# Designing an antibody against a putative quinol monooxygenase

The target, a putative quinol monooxygenase from Alteromonadaceae: GRSDAFTRGGFAIMPHATAPLSLMLYVVEKEVSLKKIILSGYIDVPNDQIKLVKSALPKHIELTQQENGCLTFKVTQRTNEPNIFDVYEEFVDKEAFEKHQKRVSNSDWGIASKNALRHYVITEV

The starting antibody Fv, with heavy and light chains each numbered sequentially: VH: QVQLQQPGAELVMPGASVKLSCKASGYTFTNSYMHWVKQRPGEGLEWIGEINTRSGRTNDNQKFKGKATLTVDKSSSTAYMQLSSLTSEDSAVYYCARAVNPGPRPYTMDYWGQGTSVTVSS VL: DIQMTQSPSSLSASLGGKVTITCKASQDFIYYFAWYQHKPGKGPRLLIHYTSKLHPGIPSRFSGSGSGRDYSFSISNLEPVDIATYYCLQSARGITFGAGTKLELK

Predicted starting complex, target first:
């Protein structure tokens, strides 16, 4: 069983088979809150916009890595297909990911990459 | 206003091929994916595949490999699907549908053509 | 590929009423889920995308929700124009439609 102590606020749930039901419910809620968001895939940038997108990329990576809840953020241009950028992102939860997407929509990166075609898979793990 | 024009009907012989067209207007054709969807009489919708209208790269439903070939003509903003070796199983309505990229959000098929009814008869 | 089990296959309801249609996925996914309305002789019409976001021009009496494997769609204040077949779509891993729900008015 789990050895967690009660948390403040009276919502603690014990994860042990002999634990009070309230403690078991707390553990269930906490485990649900730990689901990560993983995005993987690529973007296809118009050939005449590759330089613009590349120039915006370092700041985009920097700002994303500073966001609360960003666990991993990688964007890599393919060597043999310079218009293709592979994307891999991990965020601690859905809220962090959605805050990231909202910031990106109005960012310099969002503007620079507005004509890119995106092919992503997003999963919750 | 976004429009996807498809011919209304095609009557074709078994064993032949047909090339269905989907002419787009009202948006930037090359900033989109074009999807094709099949519906047999009395049945639901079935995805055939998609084409990147800029590069011509396709992603196809495995079920339709060898059956359906997707292409585009960027100069006329027209997507095409060729169906080969036609049988009665290919008698269906075929829709084109565009998907655009609204920034970081995933693509969604947001506008559809009216469909082309293909009838394969002996 | 993710399979979508849509329920019910058909539905009868009264004007002004509320209906709910569900789709259950064979695997968990998020976000890439949509609902379409399809009337004979016309192309399908996008109603809801991104699980719960109304497409522009769609009345607020249409709603969608869901997560993981369980997704639902509701129409409130039913009108005669709502007679149609409704399809769910997942596009998170491949692209798969539900089998459809035919809505009729009593």
């Amino acid at each position: 069983g789990r050895s967690d102590a009660f948390t403040r606020g009276g919502f603690a749930i014990m994860p042990h088979a002999t634990a009070p039901l309230s403690l078991m419910l707390y553990v269930v809620e906490k485990e649900v809150s730990l689901k990560k968001i993983i995005l993987s895939g690529y973007i296809d940038v118009p050939n005449d916009q590759i330089k613009l997108v590349k120039s915006a990329l370092p700041k985009h990576i920097e700002l994303t890595q500073q966001e609360n809840g960003c666990l991993t953020f990688k964007v890599t241009q393919r060597t043999n297909e310079p218009n293709i950028f592979d994307v891999y992102e991990e965020f601690v939860d859905k809220e962090a990911f959605e805050k990231h997407q909202k910031r990106v929509s109005n960012s310099d990166w969002g503007i620079a990459s507005k004509n890119a075609l995106r092919h992503y898979v997003i999963t919750e793990v | 206003q976004v429009q996807l024009q498809q011919p209304g009907a095609e009557l074709v012989m078994p064993g032949a091929s047909v090339k269905l067209s989907c002419k787009a207007s009202g948006y930037t054709f090359t900033n989109s994916y074009m999807h094709w969807v099949k519906q047999r009489p009395g049945e639901g919708l079935e995805w055939i595949g998609e084409i990147n209208t800029r590069s011509g790269r396709t992603n196809d439903n495995q079920k339709f490999k060898g059956k359906a070939t997707l292409t585009v003509d960027k100069s006329s903003s027209t997507a095409y699907m060729q169906l080969s070796s036609l049988t009665s199983e290919d008698s269906a309505v075929y829709y084109c549908a565009r998907a655009v990229n609204p920034g970081p959000r995933p693509y969604t098929m947001d506008y559809w053509g009216q469909g082309t009814s293909v009838t394969v008869s002996s | 590929d993710i399979q979508m089990t849509q329920s019910p296959s058909s539905l009868s309801a009264s004007l002004g009423g509320k209906v709910t249609i569900t789709c259950k996925a064979s695997q968990d996914f998020i976000y890439y889920f949509a609902w379409y309305q399809h009337k004979p002789g016309k192309g399908p019409r996008l109603l809801i995308h991104y699980t719960s976001k109304l497409h522009p021009g769609i009345p607020s009496r249409f709603s969608g929700s869901g997560s993981g494997r369980d997704y639902s769609f509701s129409i409130s204040n039913l009108e005669p124009v709502d007679i149609a077949t409704y399809y769910c779509l997942q596009s998170a891993r491949g692209i798969t439609f539900g089998a459809g729900t035919k809505l009729e008015l009593k």

Every structure and outcome here is a computed prediction, and none has been confirmed by experiment.

## The heavy-chain loops

Trial 1. In CDR-H2, heavy R54 hydrogen-bonds to the backbone of target D44 and N115 and rests against P46 and L117. Heavy T30, in CDR-H1, only grazes L117. True or false: heavy T30D+R54A strengthens predicted binding.

Prediction: False; binding gets much weaker. Neither new residue holds a steady contact. Alanine cannot reach the backbone groups that arginine engages, which is the likely cost, though the two swaps are not separated.

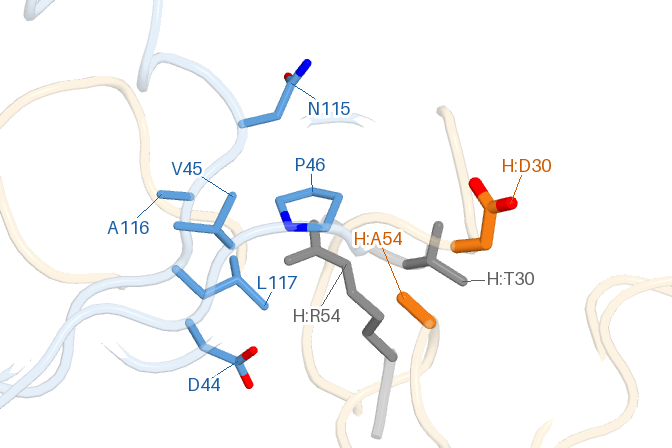
Heavy T30D+R54A near target D44, P46, N115 and L117, with old side chains gray, new ones orange and target residues blue. Only one of the repeated predictions is pictured each time, with dashes for its possible hydrogen bonds; only those that persist from model to model count as bonds in the text.

Trial 2. Heavy R54M alone replaces that arginine, with its backbone bonds and packing. Does it gain or lose predicted affinity relative to the parent, the best design so far?

Prediction: It loses a great deal. Methionine finds no stable contact, and a new salt bridge from heavy R57 to target D44 does not compensate. A long side chain seems insufficient without arginine's charged, hydrogen-donating tip.

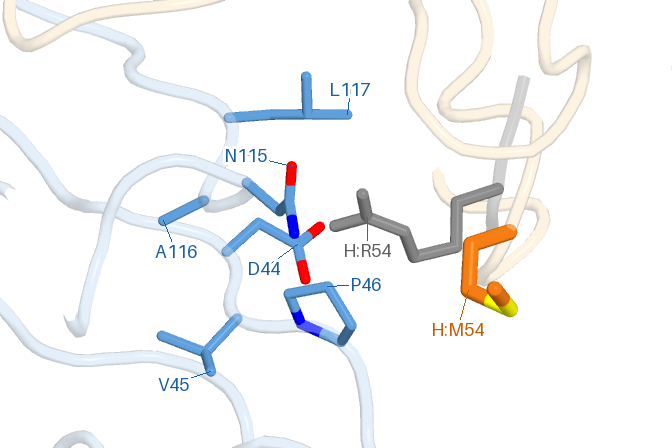
Heavy R54M near target D44, P46, N115 and L117.

Trial 3. Heavy R105, in CDR-H3, has no lasting contact with the target. Is heavy R105E expected to bind better or worse than the parent?

Prediction: Better, and this becomes the parent. The glutamate only brushes target Q101, while the backbone of heavy N101 gains a hydrogen bond to target R118. Reversing the charge may help the loop settle beside that arginine, but direct contacts explain little.

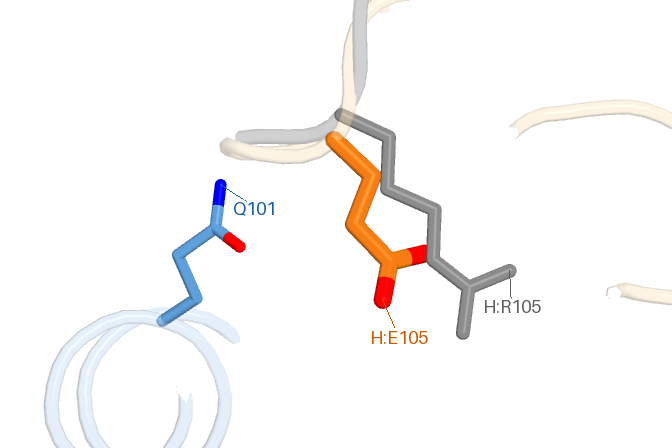
Heavy R105E beside target Q101.

Trial 4. Heavy N52, in CDR-H2, hydrogen-bonds to target D44, and heavy P102, in CDR-H3, skims K114 and R118. What happens to predicted binding with heavy N52I+P102W?

Prediction: It probably deteriorates. Isoleucine lies against target H119 but cannot bond to D44, and tryptophan finds no partner. Heavy R54 also loses its hold on N115 and L117. Disruption of this polar network may be responsible, though either swap could contribute.

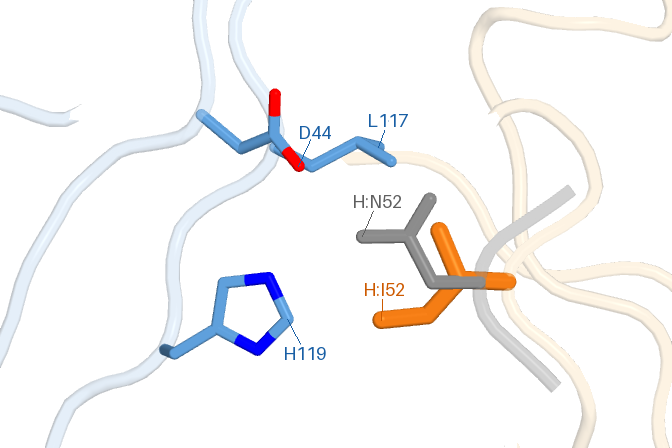
Heavy N52I near target D44, L117 and H119.

## CDR-L1 and the first two heavy loops

Trial 5. In this parent, heavy R54 adds a salt bridge with target D44 to its backbone bonds and packing. Light Y32, in CDR-L1, sits against target Y120 and I122. True or false: heavy R54I + light Y32G strengthens predicted binding.

Prediction: False; it weakens sharply. Isoleucine keeps the packing against P46 and L117 but none of the polar bonds, and glycine loses its contacts. The result fits a need for heavy R54's polar tip, although removing the tyrosine may also hurt.

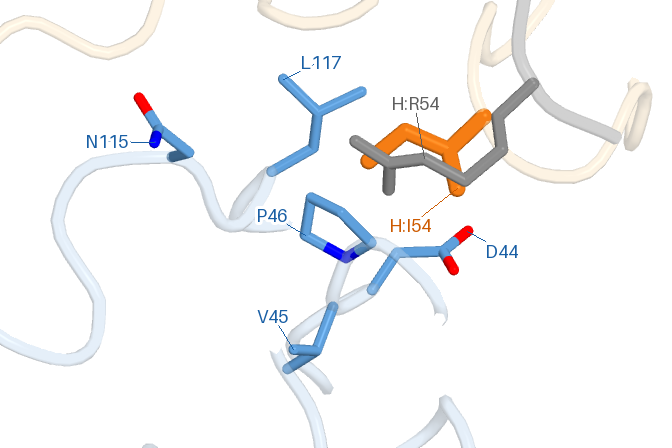
Heavy R54I near target D44, P46, N115 and L117.

Trial 6. Heavy N31, in CDR-H1, touches target N115. Light Y31 nestles against target F97, E98 and I122 and hydrogen-bonds to E98. Does heavy N31H + light Y31F gain or lose predicted affinity?

Prediction: It loses affinity. Phenylalanine keeps the packing and touches K94, but has no hydroxyl for E98. Histidine contacts N115 and P46, while heavy R54 loses P46 and both backbone bonds, perhaps through crowding. Either disturbance could explain the drop.

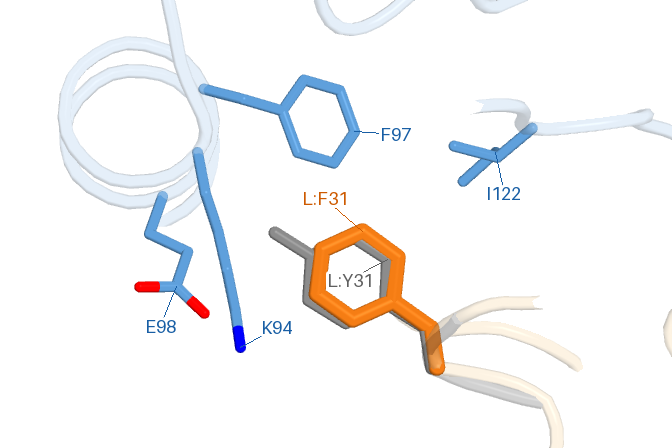
Light Y31F among target K94, F97, E98 and I122.

Trial 7. Light Y31D alone replaces the tyrosine that spans target F97, E98 and I122. Is it expected to bind better or worse than the parent?

Prediction: Far worse. Aspartate forms a salt bridge with target K94 but sits close to the like charge of E98. The aromatic packing disappears and the antibody shifts on the target. One ion pair apparently cannot offset the lost ring and the repulsion.

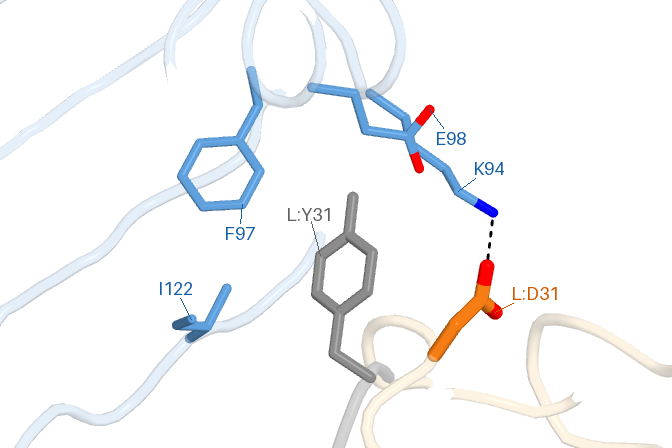
Light Y31D among target K94, F97, E98 and I122.

## CDR-H3 and the surrounding loops

Trial 8. Heavy S32, in CDR-H1, barely reaches target L117, and the backbone of heavy G103, in CDR-H3, hydrogen-bonds to target R118. What happens to predicted binding with heavy S32N+G103H?

Prediction: It probably stays level, so the parent is kept. Asparagine remains marginal, and histidine only grazes Q101 and R118. Heavy N101 bonds to the backbone of target A116 instead of R118's, suggesting an even exchange of contacts.

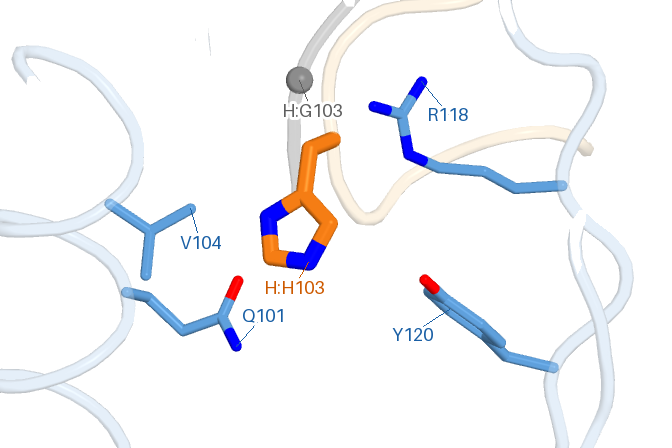
Heavy G103H near target Q101, V104, R118 and Y120.

Trial 9. Heavy G103W puts the largest side chain on the same glycine, whose contact is its backbone bond to target R118. True or false: this strengthens predicted binding.

Prediction: False; binding is essentially unchanged, and the swap is dropped. Tryptophan spreads across target Q101, V104, S105, R118 and Y120, but the backbone bond is gone. There seems to be room for bulk, with the new packing perhaps only repaying that loss.

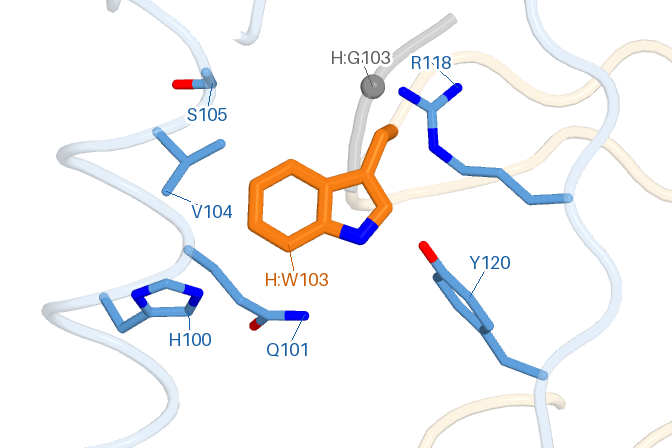
Heavy G103W against target Q101, V104, S105, R118 and Y120.

Trial 10. Heavy P102 skims target K114 and R118. Heavy P104 leans on the helix residues Q101 and S105, its backbone bonded to Q101. Does heavy P102Y+P104T gain or lose predicted affinity?

Prediction: Neither, and the parent stays. Tyrosine makes no steady contact. Threonine meets target V104, G110 and R118 and bonds to R118 through its backbone, while heavy N101 loses its bonds there. The loop appears to find an equivalent arrangement.

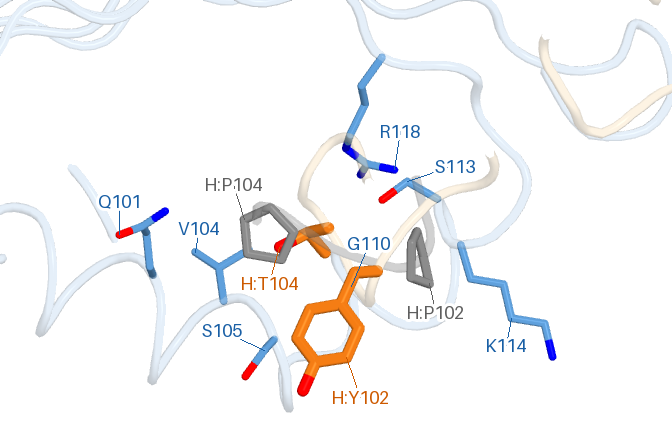
Heavy P102Y+P104T near target Q101, V104, G110, K114 and R118.

Trial 11. Light Y32 rests against target Y120 and I122, and light Y32F removes its hydroxyl. Is this variant expected to bind better or worse?

Prediction: About the same, so it is not carried forward. Phenylalanine keeps both contacts, suggesting that the hydroxyl contributes little.

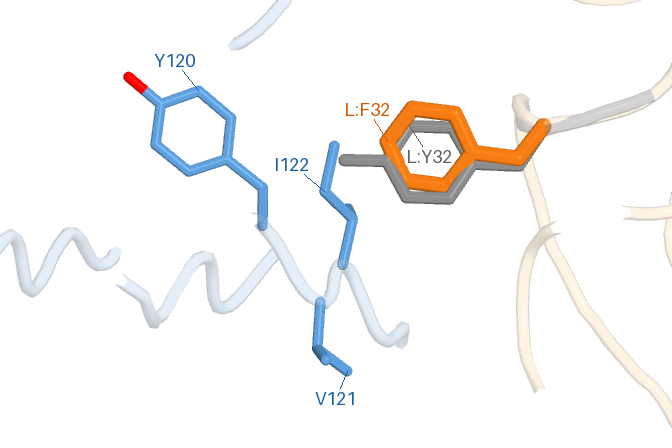
Light Y32F beside target Y120 and I122.

Trial 12. Heavy N101 touches target R118 and forms hydrogen bonds with it, while heavy Y107, also in CDR-H3, has no steady partner. What happens to predicted binding with heavy N101S+Y107E?

Prediction: It probably improves, and both swaps enter the parent. Serine barely reaches R118, but glutamate forms a salt bridge with it, bonds to its backbone and lies against L117. Heavy P104 also gains a backbone bond to R118, and heavy P106 meets Y120. Charge pairing is a plausible cause, although the smaller serine may help by making room.

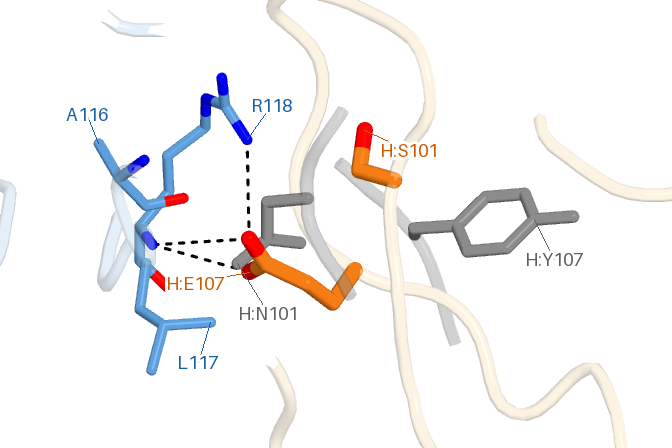
Heavy N101S+Y107E near target A116, L117 and R118.

Trial 13. Heavy P104 now covers target Q101, V104 and S105, its backbone bonded to R118. Light I30, in CDR-L1, lies against target K94, I122 and E124. True or false: heavy P104A + light I30N strengthens predicted binding.

Prediction: False; binding gets much weaker. Alanine hardly touches the helix, and asparagine trades isoleucine's packing for a hydrogen bond to E124. Heavy E107 also loses its salt bridge. Thinner packing at two sites probably loosens the fit, though each swap's share is unknown.

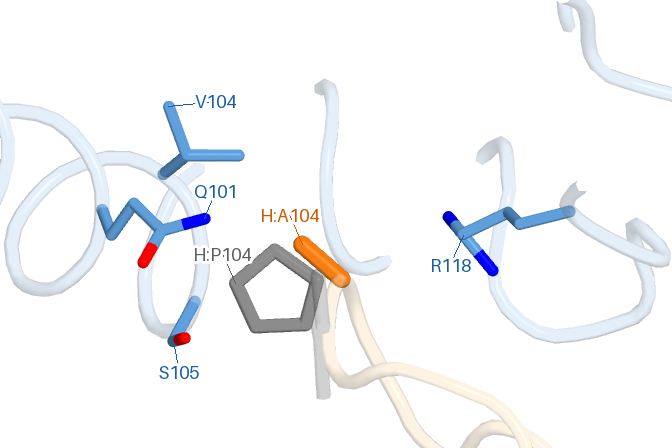
Heavy P104A near target Q101, V104, S105 and R118.

## Along the target's C-terminal strand and nearby residues

Trial 14. Heavy Y33, in CDR-H1, rests on target L117 and hydrogen-bonds to the backbone of R118. Light D28, in CDR-L1, grazes target K35. Does heavy Y33L + light D28K gain or lose predicted affinity?

Prediction: It loses affinity. Leucine keeps the L117 contact but cannot make the hydrogen bond, and lysine brings a positive charge close to K35. Both changes look unfavorable, and this trial cannot separate them.

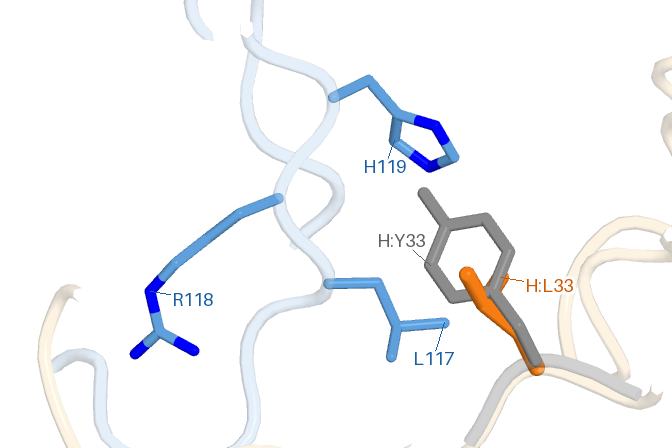
Heavy Y33L beside target L117, R118 and H119.

Trial 15. Heavy R54 engages target D44, P46, N115 and L117, and heavy P106, in CDR-H3, touches target Y120. Is heavy R54K+P106T expected to bind better or worse?

Prediction: Far worse. Lysine keeps the D44 salt bridge and bonds to the backbone of V45, but loses arginine's other contacts. Threonine bonds to the backbone of R118 and Y120, the antibody shifts, and heavy N31 releases N115. Charge alone may not replace arginine's broad, flat tip, though losing the proline could also matter.

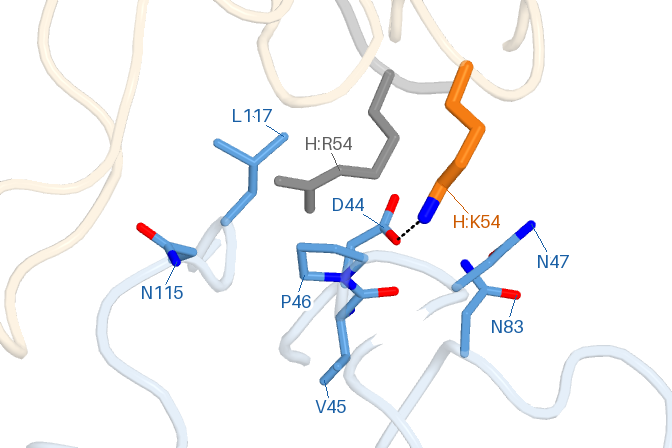
Heavy R54K near target D44, V45, P46, N115 and L117.

Trial 16. Heavy E50, in CDR-H2, just reaches target H119, and light Y32 sits against target I122. What happens to predicted binding with heavy E50R + light Y32D?

Prediction: It probably improves, and both swaps are kept. The longer arginine hydrogen-bonds to H119, and heavy E107 gains packing against R118. Aspartate scarcely touches I122, so that ring appears dispensable here. The new bond may help, but some contacts are lost, including heavy R57's salt bridge with target E81, and neither swap is tested alone.

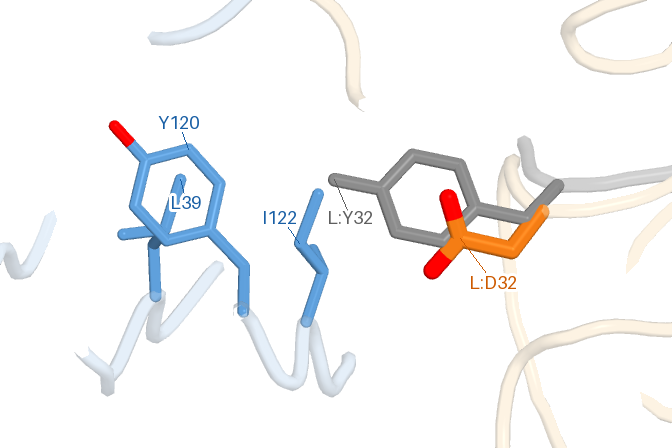
Light Y32D near target L39, Y120 and I122.

## What this target wants

The best design carries heavy E50R+N101S+R105E+Y107E and light Y32D. It is predicted to bind far better than the starting antibody, with a confidently modelled interface.

Its sequence: VH: QVQLQQPGAELVMPGASVKLSCKASGYTFTNSYMHWVKQRPGEGLEWIGRINTRSGRTNDNQKFKGKATLTVDKSSSTAYMQLSSLTSEDSAVYYCARAVSPGPEPETMDYWGQGTSVTVSS VL: DIQMTQSPSSLSASLGGKVTITCKASQDFIYDFAWYQHKPGKGPRLLIHYTSKLHPGIPSRFSGSGSGRDYSFSISNLEPVDIATYYCLQSARGITFGAGTKLELK

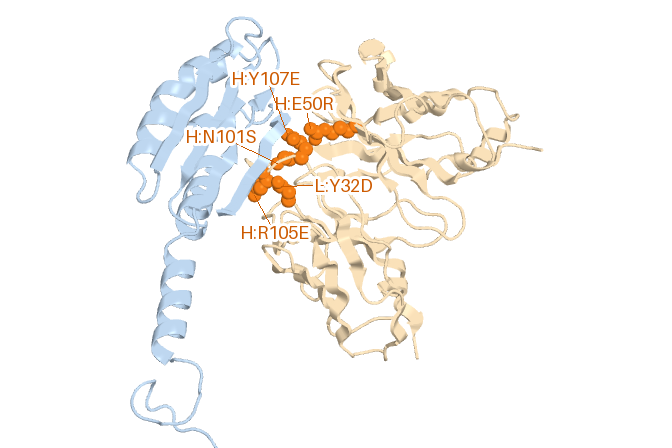
The whole final complex, with the target pale blue, the antibody pale orange and side chains that differ from the start as orange spheres.

The predictions favor arginine at heavy 54, pairing with target D44 and lying over P46 and L117. Every variant replacing it fares far worse, even with lysine. Nearby, they favor keeping heavy N52 and N31 as hydrogen-bond partners for D44 and N115.

Along the target's C-terminal strand, they favor polar side chains that reach it: heavy Y33 for the R118 backbone, E107 for that arginine's charge, and R50 for H119. The evidence for these comes from paired swaps, whereas the benefit of heavy E105 is isolated.

Around the target's helical surface and I122, they favor close packing from heavy P104, light I30 and light Y31, whose hydroxyl also serves E98. Heavy 103 and light 32 are more tolerant.

The predictions argue against trading polar bonds for purely nonpolar side chains near D44, placing like charges beside E98 or K35, and adding bulk simply to make more contact.